A binder for the peptidase S24/S26A/S26B/S26C domain-containing protein from Parabacteroides has to satisfy several kinds of chemistry at once. The site combines an exposed strand edge, whose backbone offers hydrogen bonds, with a nonpolar helix face and a rim of acidic and basic side chains.

Target sequence: MLREKPNELFVEGIRELLAEGVPVVFKAKGNSMLPFIRGGQDEVYLVRPTAVSEGDILLCEVSKRQYVLHRLIRQKGDCLILMGDGNLYGTESCNREDVIGKVVKIIRSGKVIDCRNRSYRWASAFWVRLLPLRRVLLKIYRIVS

Starting binder, a 63-residue miniprotein: DEARIYKREVLKREGDKEYVRFDIWHPRLGRATAYLVYDPDENYVELLSLELEDGEEYEPQLV

In silico complex, binder last:
Amino acid sequence: MLREKPNELFVEGIRELLAEGVPVVFKAKGNSMLPFIRGGQDEVYLVRPTAVSEGDILLCEVSKRQYVLHRLIRQKGDCLILMGDGNLYGTESCNREDVIGKVVKIIRSGKVIDCRNRSYRWASAFWVRLLPLRRVLLKIYRIVS
Amino acid sequence: DEARIYKREVLKREGDKEYVRFDIWHPRLGRATAYLVYDPDENYVELLSLELEDGEEYEPQLV
């Protein structure tokens, strides 16, 4: 697929830059992380994933040359379960070694949203833990947007 | 097999930011050109696009 080809080279570059301690920024695409990341508008700020916790947004290789930028909703040892914030069902899994990067900032219209900020961490933890409420909130979001 | 950068060119500077072009040989994708911005003050790289052998320019599509 056309998307797979350029993404592979982007990810190779991301791995190298993050390994050197250089954060990477790119514009997010797609709507799988609504409402927290707005595709086509927001940029994400990636760092080396030296530590990962439930609620983090991670760039992961979930199968050969298939990448997701999704939230870590459950961690069992080295097995990570990921889910897009805008998904009502469907998850992905990968191993800890398949994590490429961790989002620590979201840049929206020149403003920086720090994902390490206490209120943001509370909102993301709420989103992870209340899947039934997520379904209601996403339905409301889609009606009013 | 690894991609090889065989040319680096600074296209312009705006303030302290450098707009950079990398010419790349990739063992699977062939010749590619990467466009990015380096911010030395904040020490990060912004990925802009890749131009592949088909002549088309792609932005990251990481979902």
């Amino acid at each position: 697929m056309l998307r797979e080809k350029p993404n592979e080279l982007f990810v190779e570059g991301i791995r190298e830059l993050l390994a050197e301690g250089v954060p990477v920024v790119f514009k997010a695409k797609g709507n799988s992380m609504l409402p927290f990341i707005r595709g086509g508008q927001d940029e994400v700020y990636l760092v080396r994933p030296t530590a990962v916790s439930e609620g983090d947004i991670l760039l992961c290789e979930v199968s050969k040359r298939q990448y997701v930028l999704h939230r870590l909703i459950r961690q069992k040892g080295d097995c990570l379960i990921l889910m897009g914030d805008g998904n009502l069902y469907g998850t992905e899994s990968c191993n800890r070694e398949d994590v490429i990067g961790k989002v620590v900032k979201i840049i929206r219209s020149g403003k920086v949203i720090d994902c390490r900020n206490r209120s943001y961490r509370w909102a993301s933890a709420f989103w992870v833990r209340l899947l039934p409420l997520r379904r209601v909130l996403l339905k409301i979001y889609r009606i009013v947007s | 097999d690894e991609a090889r950068i065989y040319k680096r060119e600074v296209l312009k500077r705006e303030g302290d930011k450098e707009y950079v072009r990398f010419d790349i040989w990739h063992p699977r994708l062939g010749r590619a050109t990467a466009y990015l911005v380096y911010d030395p003050d904040e020490n990060y790289v912004e990925l802009l696009s890749l131009e592949l052998e088909d002549g088309e320019e792609y932005e990251p599509q990481l979902v």

The binder's V45 and L47 pair through their backbones with the target strand at P23 and V25. The neighboring side chains meet the target helix, and the binder's tail reaches toward target F26 and Y67. Every structure and outcome here is a computed prediction, untested in the laboratory. Each step mutates the binder and is compared with the baseline, the best design up to that point.

The first step is L50->Q, at a strand leucine resting against target P6, L9 and F10. The modelled interface deteriorates sharply, and the variant has no reliable docked arrangement. Glutamine is similar in size, but its amide probably finds no partner on this nonpolar patch to replace the water it must shed.

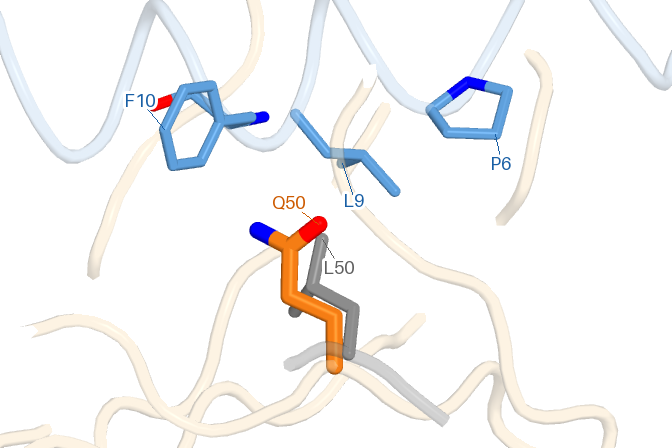
L50->Q beside target P6, L9 and F10, with the old side chain in gray, the new one in orange and target residues in blue. The close-ups each come from a single predicted structure, whose polar contacts are dashed; the discussion ignores those that don't recur across predictions.

A32->L enlarges a strand alanine that only grazes target L9. The calculation strongly disfavors it and again cannot place the binder with confidence. There may be no room for leucine, either against the target or within the binder's own fold.

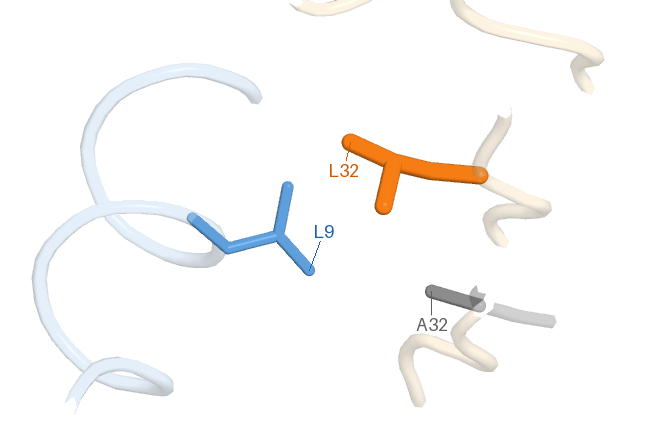
A32->L next to target L9.

Q61->D alters a tail residue that lies against target K29 and hydrogen-bonds through its backbone to target N7. Predicted binding is stronger, and this variant becomes the baseline. Aspartate keeps the backbone bond and adds a salt bridge to target K5, the likely source of the gain. Elsewhere, binder R28 pairs with target E4, binder H26 reaches target L9, and binder L29 shifts from target K5 to P6.

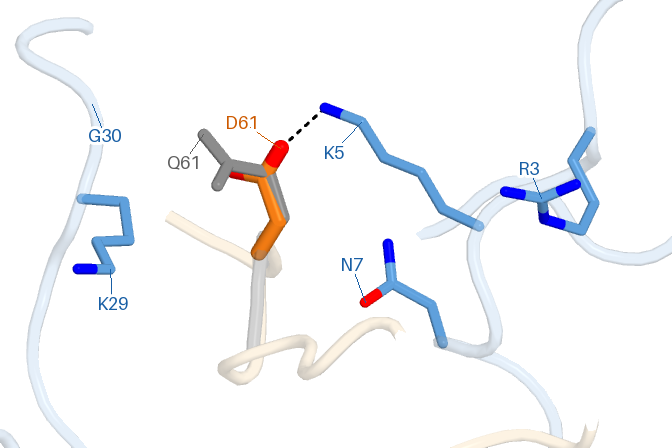
Q61->D among target R3, K5, N7, K29 and G30.

D1->S/V63->N changes both ends of the chain. D1 has no lasting target contact, while V63 touches target F26, A28 and L69 and shares a backbone bond with G30. The modelled interface is about as good as before, so the baseline stays. S1 hydrogen-bonds to target E16, and N63 to target S32 and the K29 backbone. These polar gains may simply offset the lost valine packing.

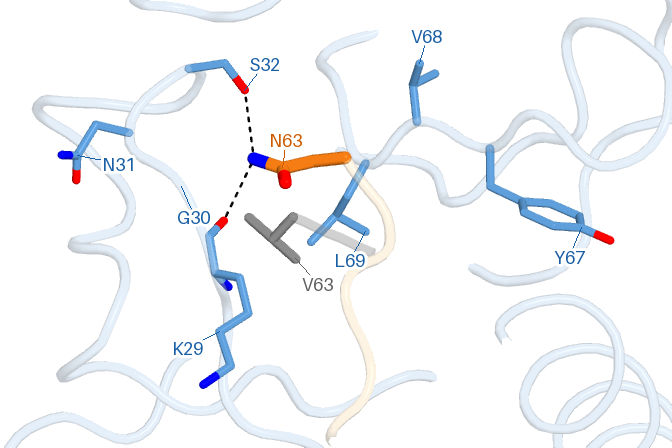
V63->N near target K29, G30, S32 and L69.

In L29->F/L47->A, the first leucine covers target P6 and L9, and the second sits on target I14 and V24 while pairing with V25. Predicted binding is weaker. F29 keeps the same partners, but A47 retains only the backbone pairing. The uncovered nonpolar patch is the likelier cause, although the two mutations are not separated here.

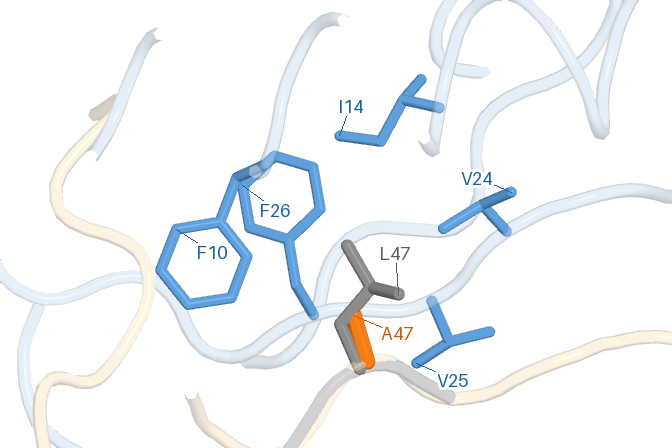
L47->A facing target F10, I14 and V24.

L29->Y places an aromatic ring alone at that contact with target P6 and L9. The calculation shows no real preference, and leucine is retained. Tyrosine preserves the packing and adds a hydrogen bond to the target K5 backbone. Since a ring is tolerated here, suspicion for the previous loss falls more heavily on L47->A.

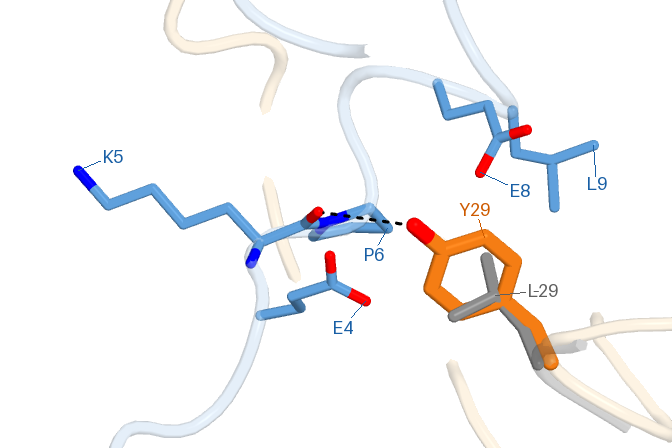
L29->Y near target K5, P6 and L9.

Y58->F removes the hydroxyl from a ring lying on target P6. Predicted binding is essentially unchanged, as is the baseline. F58 touches target R3 and K5 as well as P6, while binder V63 loses contact with target F26. The hydroxyl appears dispensable.

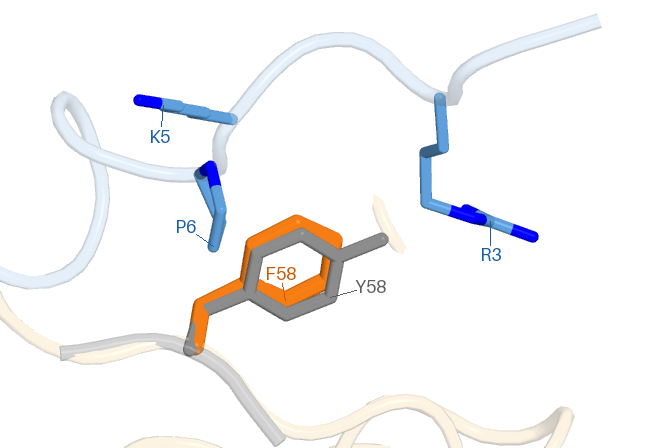
Y58->F beside target R3, K5 and P6.

L47->N/P60->T puts polar groups at two nonpolar contacts: L47 on target I14 and V24, and P60 on target F10 and F26. The pair is heavily disfavored by the calculation. T60 keeps proline's partners, but N47 loses its packing and backbone pairing and only brushes target V25. The tail also gives up several contacts, including the bond from D61 to target N7. Disrupted strand pairing is a plausible cause, though losing proline could contribute.

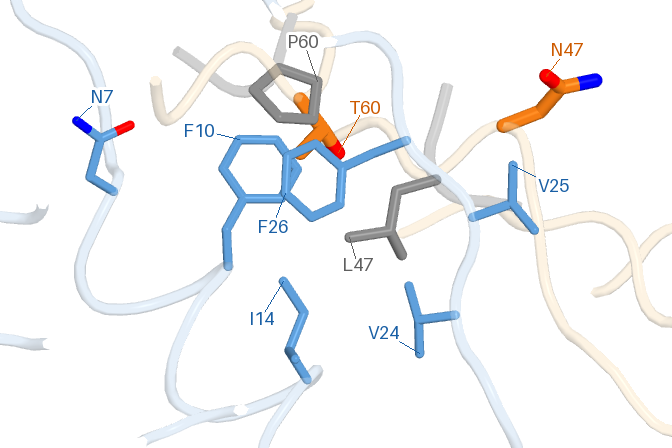
L47->N/P60->T around target F10, I14, V24, V25 and F26.

L47->F/L52->A enlarges the leucine on target I14 and V24 and trims the one on target P6. The modelled interface deteriorates badly. F47 keeps the strand pairing and additionally touches target F10, G13 and L17, whereas A52 has no lasting contact and binder L29 also leaves target P6. The ring may crowd the helix, P6 may be left too bare, or both. Touching more residues does not guarantee a better fit.

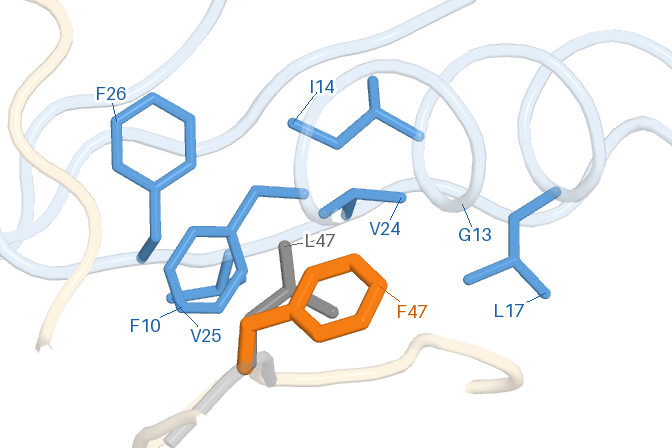
L47->F among target F10, G13, I14, L17 and V24.

D54->N/Y58->V neutralizes an aspartate salt-bridged to target R3 and shrinks the ring on target P6. Predicted binding weakens. V58 still reaches P6, but N54 disengages, and the bridge from binder D61 to target K5 disappears too. Losing both charge pairs could explain the result, as could the smaller side chain at 58.

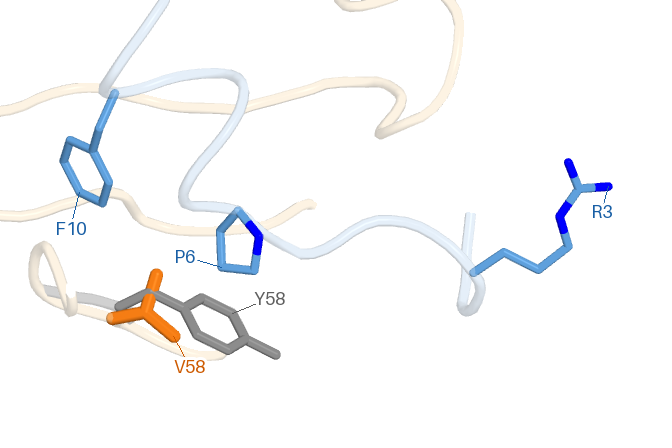
Y58->V near target R3, P6 and F10.

V45->I/P60->V makes two nonpolar swaps. V45 packs against target L17 and V22 within the strand pairing, and P60 against target F10 and F26. The calculation disfavors the variant by a wide margin. Both new residues keep the same partners, so the contacts do not explain the loss. Isoleucine may fit poorly, or the tail may need proline's rigidity.

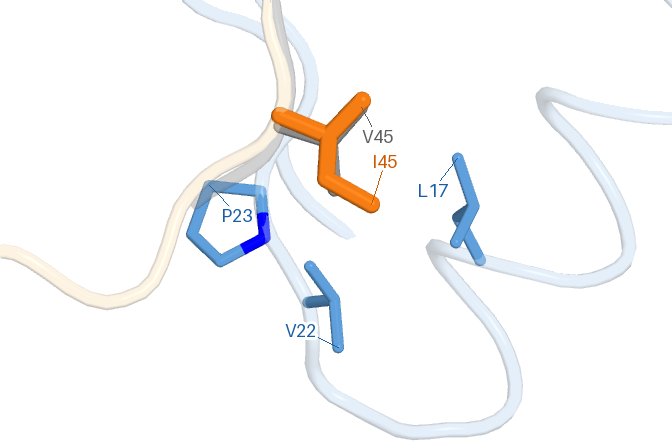
V45->I beside target L17, V22 and P23.

H26->T replaces a histidine that touches target E8 and L9 and hydrogen-bonds to E12. The modelled interface deteriorates. Threonine holds only the L9 contact, probably because it is too short to reach the glutamates.

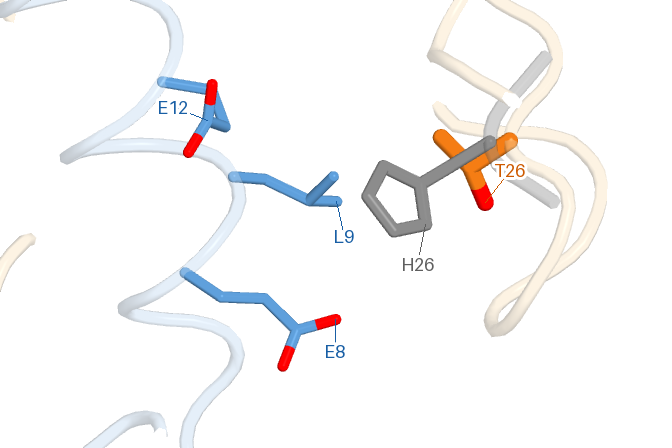
H26->T facing target E8, L9 and E12.

D54->W/Y58->V again changes the partners of target R3 and P6. Predicted binding is much weaker, and no trustworthy complex emerges. The same valine did less harm alongside N54, so tryptophan appears responsible for the extra damage. It lacks aspartate's charge and may also be too bulky for this loop.

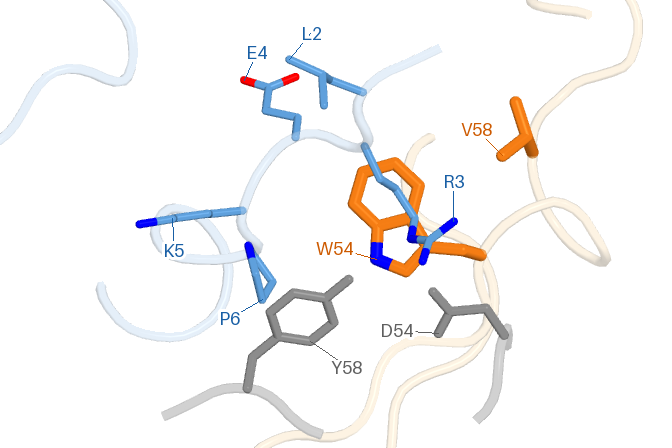
D54->W/Y58->V overlaid on the baseline pose, near target R3, K5 and P6.

E46->Q/V63->N neutralizes a glutamate that rests on target V25 close to the like-charged E43, and replaces the valine touching target F26, A28 and L69. The calculation rates it level with the baseline, which stands. Q46 hydrogen-bonds to target E43, and N63 now lies against target V68 and L69. Relieving the repulsion brings no net gain in this combination, and asparagine's changing partners suggest a mobile chain end.

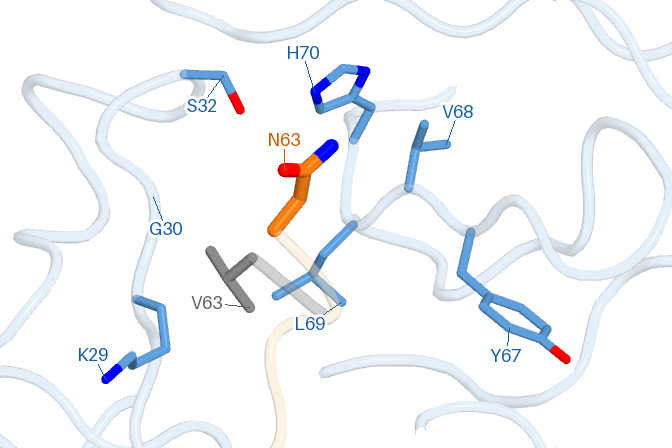
V63->N near target Y67, V68 and L69.

E59->Y removes a salt bridge to target K29. Predicted binding holds steady, and the mutation is not carried forward. Tyrosine only skims target N7 and F10, while binder D61 moves against K29. The bridge may be worth little in water, or the nearby aspartate may compensate.

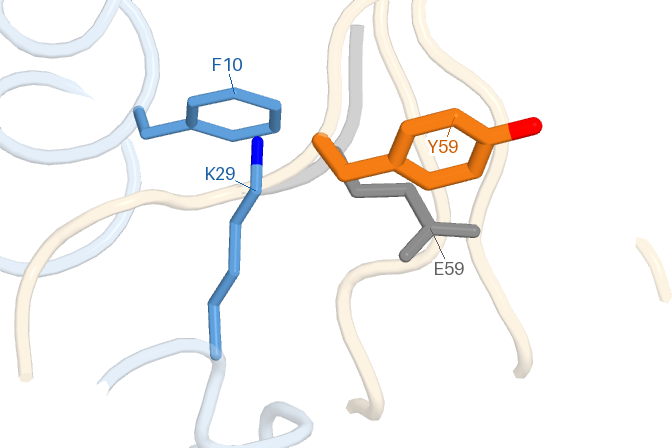
E59->Y with target F10 and K29.

D1->S/L62->F changes the unengaged first residue and a leucine nestled among target N7, V11, F26, L59 and Y67. The modelled interface improves, giving a new baseline. F62 has the same neighbors and may fill their hollow more fully. S1 touches target E12 and hydrogen-bonds to E16, and the backbones of binder E2 and A3 bond to target E12, although binder H26 and V63 shed some packing. D1->S gave no net gain alongside V63->N, which hints at a role for phenylalanine, but neither mutation is tested alone.

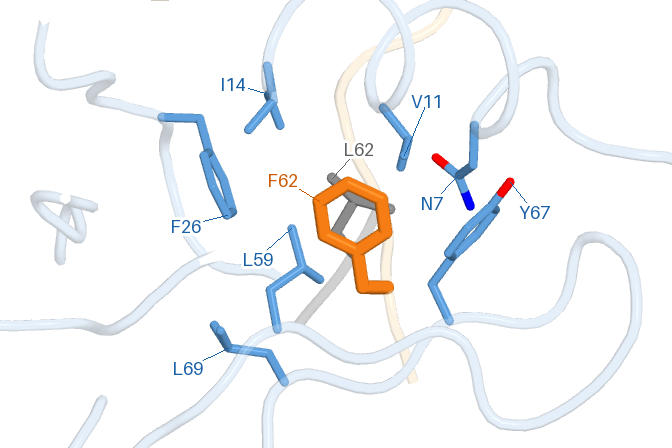
L62->F among target N7, V11, F26, L59 and Y67.

This variant, carrying D1->S/Q61->D/L62->F, is the best overall. Its interface is confidently modelled, and its predicted binding is much stronger than that of the starting design.

Final binder: SEARIYKREVLKREGDKEYVRFDIWHPRLGRATAYLVYDPDENYVELLSLELEDGEEYEPDFV

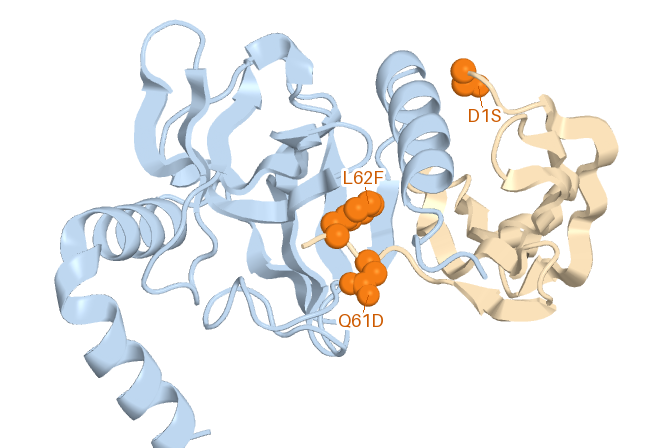
The final complex, with the target in pale blue, the binder in pale orange and the side chains that differ from the start as orange spheres.

For this target, the predictions favor a well-fitted nonpolar center built on backbone pairing with target P23 and V25. That means leucine at binder position 50 over target P6, L9 and F10, leucine at 47 over target I14 and V24, and a small residue at 32. Binder V45, L52 and P60 are best kept, though the evidence for them comes only from paired mutations. Position 29 accepts leucine or tyrosine, and 58 accepts either tyrosine or phenylalanine.

At the rim, the predictions favor aspartate at binder position 61 for target K5, histidine at 26 for target E12 and, less certainly, aspartate at 54 for target R3. Phenylalanine at 62, against target F26 and Y67, is favored together with serine at 1, near target E16. Binder positions 46, 59 and 63 appear more forgiving. The changes to avoid are polar groups in the nonpolar center, added bulk at 32 or 54, and shortened side chains that leave the target helix uncovered.